Stepwise substitutions in a minibinder against Drosophila JMJD7

The target was the JmjC domain of the bifunctional peptidase and (3S)-lysyl hydroxylase JMJD7 from Drosophila melanogaster.

Target sequence: IQKQNSNLSVDLPELAADLRVSDLDFAQQSFNKPPDAVNFWLGDERAVTSMHKDPYENVYCVISGHKDFVLIPPHQLSCVPRGIYPTGVYKTSDSGQFYIEPLRDEEGSDQFTEWVSVDPLSPDLAKYPEYARAKPLKVRVHAGDILYLPNYWFHHVSQSHKCIAVNFWYDLDYDSRYCYYRMLEQM

Starting minibinder sequence: DDDDDRVYDIRYIIPSDDDDPDDDIIVYIRIYDYGDALQILIILQLPGGGNIIIVAAYTEEELRRLQ

Here is the predicted structure of the unmutated complex.
Amino acid sequence: IQKQNSNLSVDLPELAADLRVSDLDFAQQSFNKPPDAVNFWLGDERAVTSMHKDPYENVYCVISGHKDFVLIPPHQLSCVPRGIYPTGVYKTSDSGQFYIEPLRDEEGSDQFTEWVSVDPLSPDLAKYPEYARAKPLKVRVHAGDILYLPNYWFHHVSQSHKCIAVNFWYDLDYDSRYCYYRMLEQM
Amino acid sequence: DDDDDRVYDIRYIIPSDDDDPDDDIIVYIRIYDYGDALQILIILQLPGGGNIIIVAAYTEEELRRLQ
């Protein structure tokens, strides 16, 4: 089950009671504000988050199990093939057929999302030869560990059986160097 | 060797304020040097257990600005 935005305590209050906010202490001390979103992750090795980037500073806390990250820094954008797809919601027609209704912004225009076209775990370099120049960084985050993922870093996430994690998004105007200094100052 | 990519591993200790070595933070830094950019993995091993993992990258241009 995946929840995004800051709805954890509203949507899943019984799970929120099992999560301790001591993992938040590092983020609160580093950013001096509450998170702009809190996302809860519950899954197993079948739940894979395809590679993408987010415009938020990101603090990933693994509670149980582990997460495996494949990361690509944003300066390697030219090495990462990407597609753009309209966003939508799943709906059932009157006949019971499944379809996708596009999401629209306030002006009525279709909303789009970007995702990475190459599979970083098994890259098709014949189809995407530009990916050969990418320098992926592989990181395993164990239970009790925290990963600081700066904004705009591409990330692909797989996980162990019965993995429980939470991540916190921060919408900051600072670059990653400032955030690193702030984190080191908490030591 | 003929590999242009280099990996550097650095370890050091941030002492606690009370000088108790059991309260020290051990810092591991791995630097991947690709010539035109660095990728950096930092692991802070906290005394109570658990690690803080930080990733960073700097291009050649960004490195010149730090000088």

All structures were computer models, and the effects on binding were predicted from them rather than measured.

Step 1 made D17K and Q39T in the starting binder, the first parent. D17 lay in a loop without stable target contact, while Q39, on strand 3, touched target P73 and hydrogen-bonded to the backbone of target K135. Predicted binding was essentially unchanged, so the parent was kept. K17 found no partner, and the shorter T39 only grazed target P73, L137 and W153, suggesting that the glutamine's hydrogen bond was dispensable.

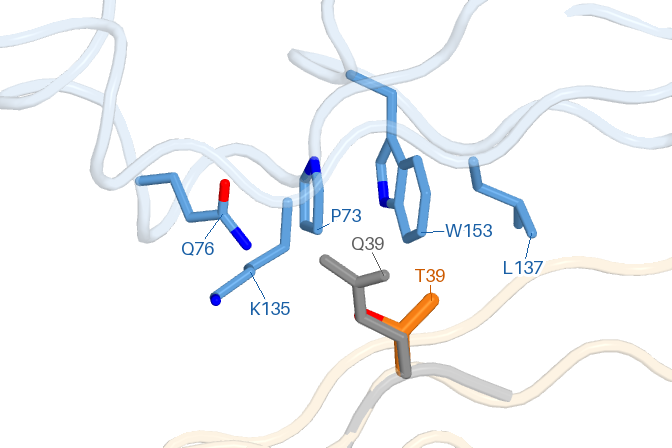
Q39T beside target P73, K135, L137 and W153, with the old side chain gray, the new one orange and target residues blue. Here and below, any dashes link polar atoms that lie close in one sampled model; the description keeps to bonds found in a majority of the models.

Step 2 combined P15S, at a loop position free of the target, with A56E on strand 4, where alanine rested against target Y180. The pair came out level in the prediction and was dropped. S15 stayed free, while E56 kept the packing and added a hydrogen bond to Y180. The cost of taking water from a carboxylate may have offset that bond.

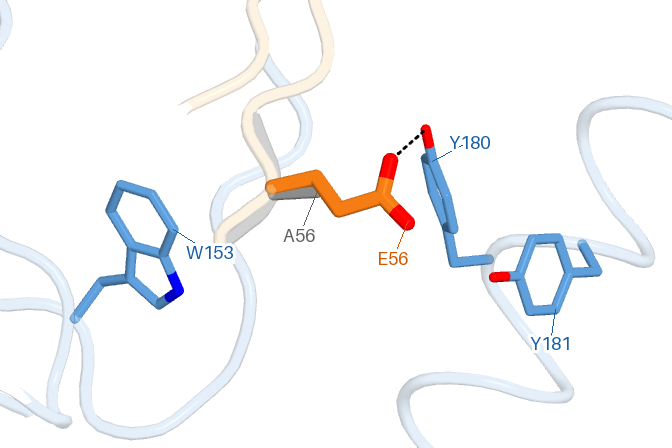
A56E with target W153, Y180 and Y181.

In step 3, D17K and A56E were joined by A37S on strand 3, where alanine brushed target H75. There was no predicted gain or loss, and the parent stood. Each new residue behaved much like the old one, with E56 lying against target Y180 without a hydrogen bond.

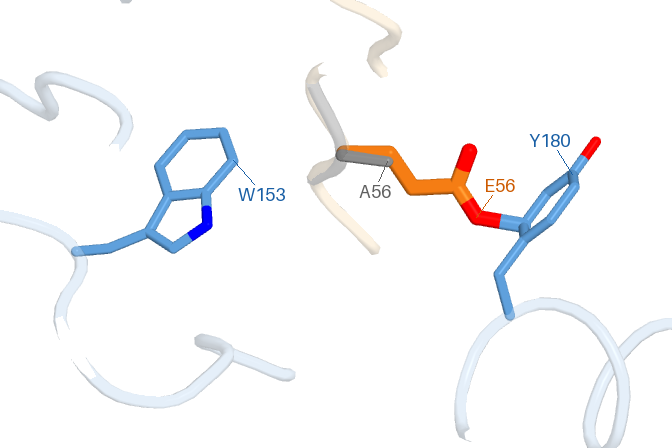
A56E with target W153 and Y180.

Step 4 introduced R6Y on strand 1 and E62D in the helix. R6 had no regular partner, and E62 only just reached target R177. Predicted binding stayed about the same, and neither substitution was kept. Neither Y6 nor D62 engaged the target, so the glutamate's marginal contact had probably contributed little.

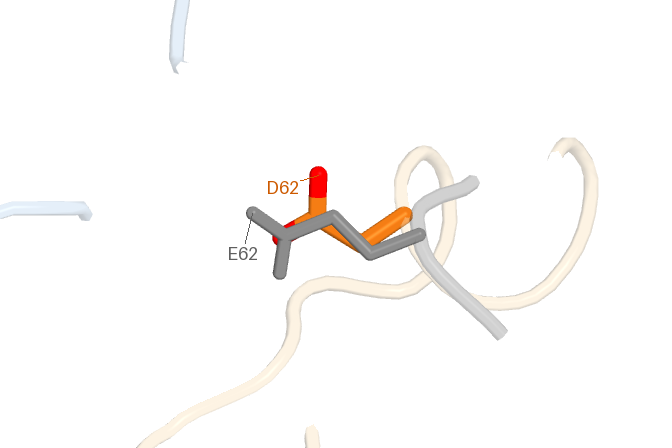
E62D, with no target residue near enough to be drawn.

Step 5 made A37N and T59H around target H75, which binder A37 brushed and T59, on strand 4, packed against. The variant came out behind in the prediction and was discarded. N37 hydrogen-bonded to H75 and H59 retained the packing, but contacts with target R177, M183 and M187 disappeared. Larger side chains here may have shifted the binder at the expense of packing elsewhere.

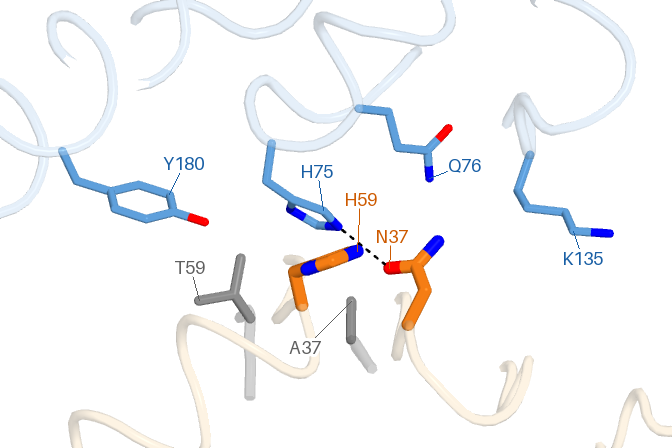
A37N and T59H with target H75, Q76, K135 and Y180.

Step 6 paired Y34Q with Q39N. Binder Y34 leaned from a loop onto target K135, the lysine whose backbone binder Q39 bonded to. Predicted binding was reduced, leaving the parent in place. Q34 still touched K135 and hydrogen-bonded to target Q76, while N39 touched target P73 and bonded to target H75. However, binder V55 lost target L137 and binder A57 lost P73, and the new polar contacts probably did not repay that nonpolar packing.

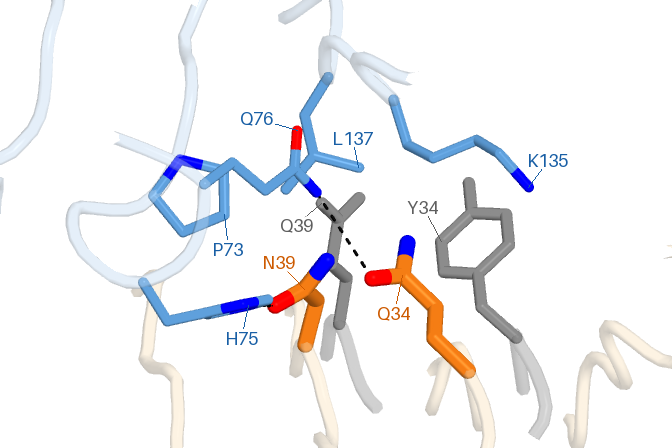
Q39N and Y34Q among target P73, H75, Q76, K135 and L137.

Step 7 tried A37S, next to target H75, with L66M in the helix, where leucine skimmed target R177. The result was a slight predicted gain, and this design became the parent. S37 still only brushed H75, but M66 settled against R177. Flexible methionine can lie along the hydrocarbon stem of arginine, a plausible source of the gain, although L66M was not tested alone.

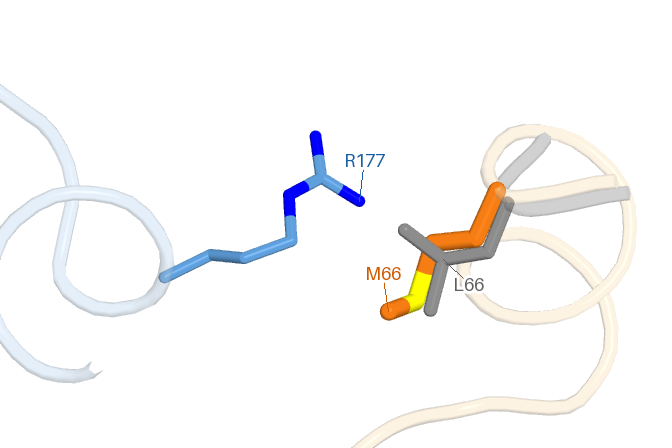
L66M with target R177.

Step 8 made L44M on strand 3 and R65Q in the helix. L44 packed against target M187, and R65 lay at the fringe of target R177. The prediction barely moved, so both were dropped. Neither new residue held a target contact. Relief of repulsion between the arginines may have balanced the lost packing, or both effects may have been small.

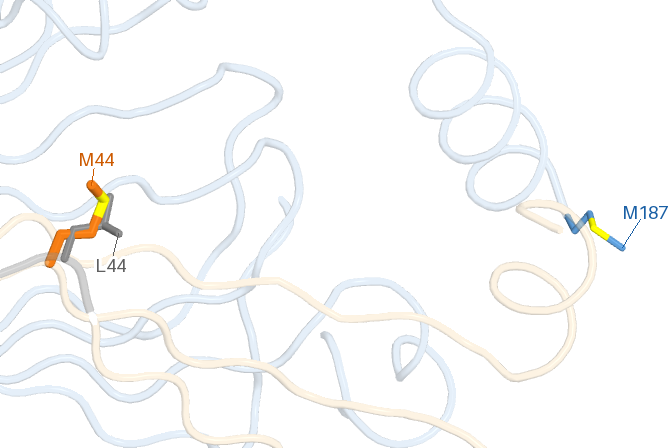
L44M with target M187.

Step 9 combined R11E, at a strand 1 position with no lasting target contact, with A56E, replacing the alanine against target Y180. Predicted binding was unchanged, as was the parent. E11 remained unengaged and E56 lay against Y180, apparently offering nothing beyond alanine.

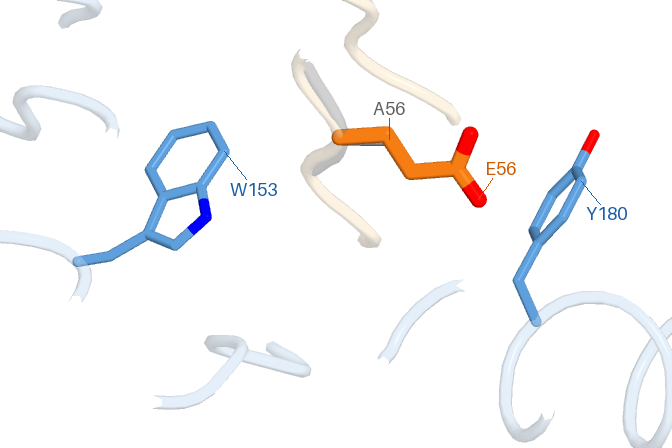
A56E beside target W153 and Y180.

Step 10 grouped Y12F on strand 1 with D17K and A56E. Of the old residues, only A56 consistently touched the target, at Y180. This combination was expected to hurt binding and was set aside. F12 and K17 had no partners and E56 kept the packing, so the contacts did not explain the loss.

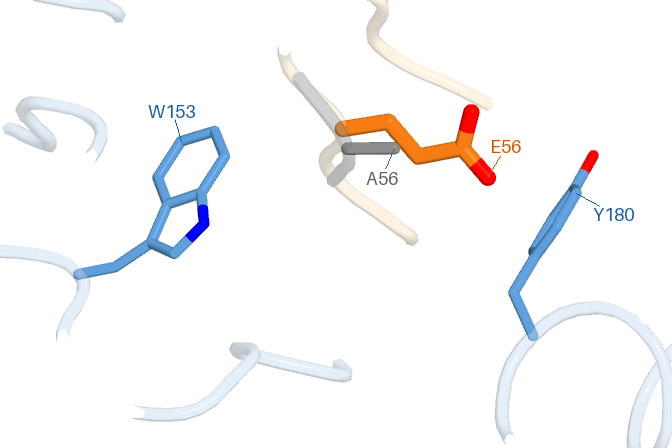
A56E near target W153 and Y180.

Step 11 made D1S, R6K and Q39T. Binder D1, at the N-terminus, and R6 were unengaged, while Q39 still met target P73 and the backbone of target K135. Predicted binding improved, and all three entered the parent. S1 and K6 stayed off the target, whereas T39 packed against target L137. Threonine's methyl group suits a leucine neighbour, but Q39T had brought no gain in step 1, so the accompanying substitutions or the newer parent may have mattered.

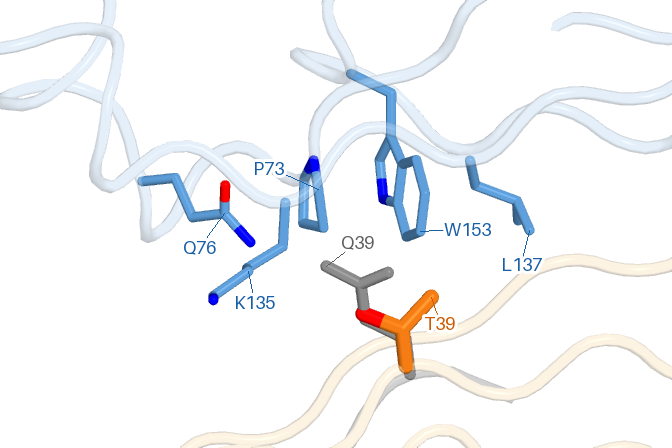
Q39T with target P73, K135, L137 and W153.

Step 12 paired Y34Q with I52E on strand 4. Y34 rested on target K135 and I52 on target F26. A large predicted loss followed, and the variant was rejected. The binder could no longer be placed reliably, leaving its new contacts unknown. Putting a charge against a nonpolar phenyl ring was a likely cause, though removing the tyrosine may have contributed.

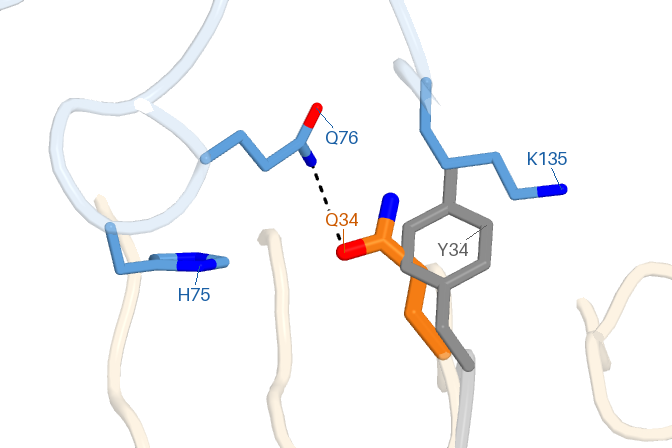
Y34Q with target H75, Q76 and K135.

Step 13 combined the reversion K6R with I43T on strand 3 and A56E. K6 and I43 had no stable partners, and A56 touched target Y180. The design roughly tied with the parent in the prediction and was not adopted. R6 and T43 were also unengaged, and E56 left Y180 to graze target W153, suggesting that little depended on this position's contact.

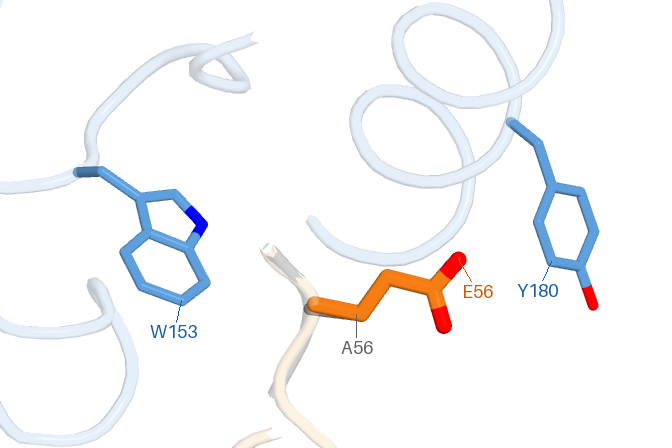
A56E alongside target W153 and Y180.

Step 14 made D17K and, on strand 2, I29E. Neither old residue had a persistent contact with the target. The pair came out ahead in the prediction and was carried forward. K17 only skimmed target M187 and E29 found no partner, so the contacts offered no clear reason. Earlier combinations containing D17K had brought no gain, but I29E was never tested separately.

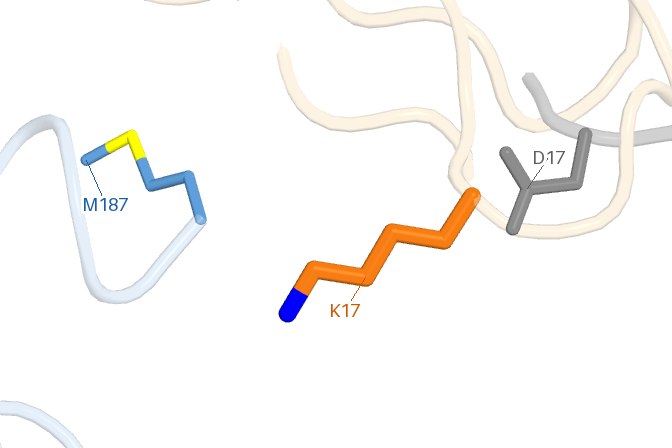
D17K with target M187.

Step 15 introduced Y12L, I42Q and G50E. Y12 was unengaged, I42 on strand 3 packed against target Y180, and G50 on strand 4 lightly touched target G144 and D145. Predicted binding was slightly reduced, and the parent was retained. E50 packed against target G144 and R20 and formed a salt bridge with the arginine, while L12 and Q42 had no partners. The salt bridge may have been worth less than the isoleucine's lost contact with the aromatic ring.

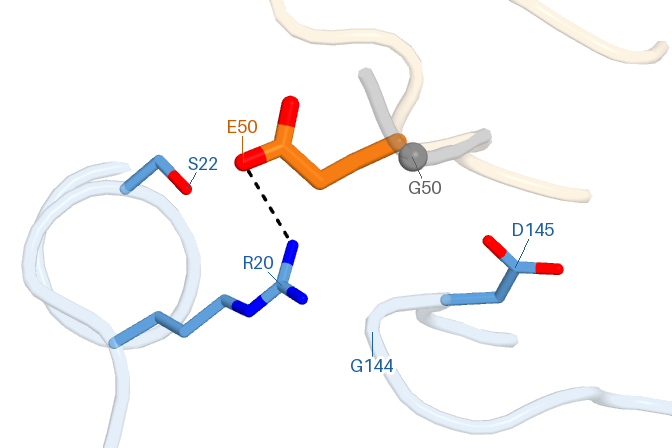
G50E with target R20, S22, G144 and D145.

Step 16 made Y34D and N51W. Y34 lay on target K135, while N51, on strand 4, touched target D145 and used its backbone to hydrogen-bond with target D145 and I146. The variant fell far behind in the prediction and was dropped. W51 preserved those contacts, but D34 lost K135 despite its complementary charge, and binder I53 and V55 lost target V141 and L137, respectively. The tyrosine's packing may have mattered more than charge, although the bulky tryptophan could also have disturbed the fit.

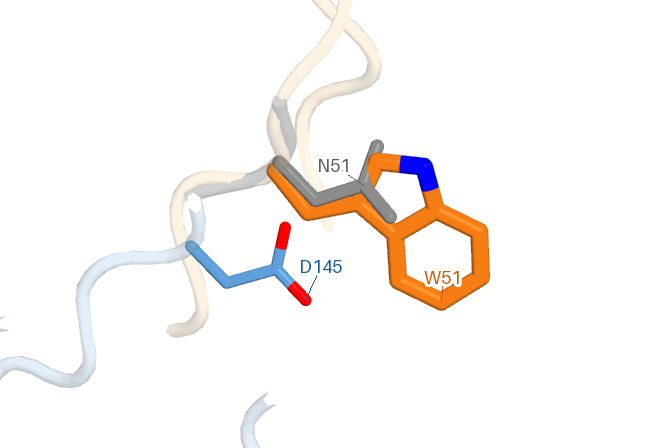
N51W with target D145.

Step 17 combined T39Y with A57H. In this parent, T39 only grazed target P73, L137 and W153, while A57 on strand 4 nestled against P73 and W153. The pair was expected to hurt binding greatly and was not kept. Y39 packed against target P73 and K135 and hydrogen-bonded to target Q76 and the K135 backbone. H57 kept the alanine's partners and added packing and a hydrogen bond with target H75. Meanwhile, binder V55 lost target L149 and binder T59 lost H75, suggesting that the added bulk displaced strand 4.

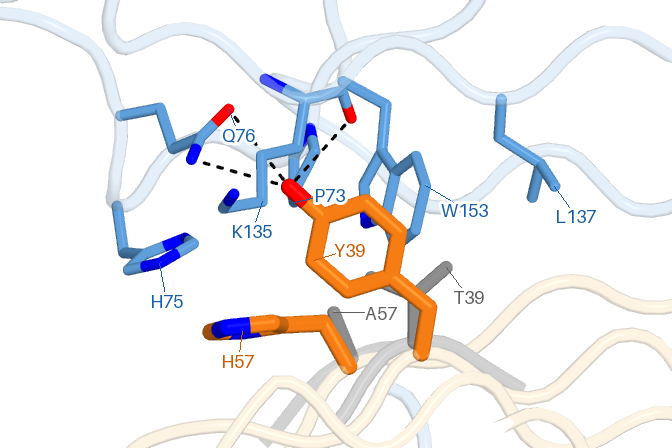
T39Y and A57H among target P73, H75, Q76, K135 and W153.

The best design overall was that of step 14, carrying D1S, R6K, D17K, I29E, A37S, Q39T and L66M. It came out far ahead of the starting binder in the prediction, with a confidently modelled interface.

Final sequence: SDDDDKVYDIRYIIPSKDDDPDDDIIVYERIYDYGDSLTILIILQLPGGGNIIIVAAYTEEELRRMQ

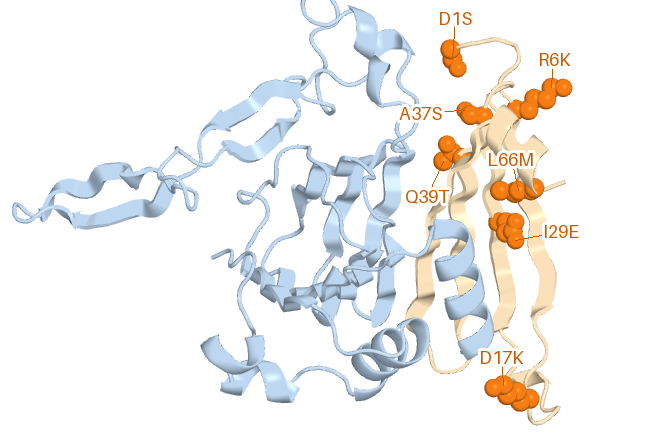
The final complex, with the target pale blue, the binder pale orange and side chains that differ from the start as orange spheres.

For this target, the predictions favored a binder strand that pairs its backbone with target I146 and Y148 and carries nonpolar side chains. In the final model, binder I52 met target F26 and M187; binder I53 met target V139, V141 and L147; binder I54 met target Y148 and Y180; and binder V55 sat among target L71, L137, L149, P150 and W153. Positions 53 to 55 were never varied, so their importance was inferred from contacts alone.

Around that strand, the favored binder had tyrosine at 34 against target K135, compact residues at 39 and 57 near target P73, aliphatic residues at 42 and 44 against target Y180, L184 and M187, and methionine at 66 against target R177. Because substitutions came in groups, the warnings apply to combinations: predicted losses accompanied replacing binder Y34, putting a charge at 52, enlarging 39 and 57 together and, slightly, making 42 polar. Glutamate at 56 never featured in a gain, and every variant with a new hydrogen bond to target H75 came out behind. Overall, the predictions favored preserving close nonpolar packing over adding polar contacts at its edges.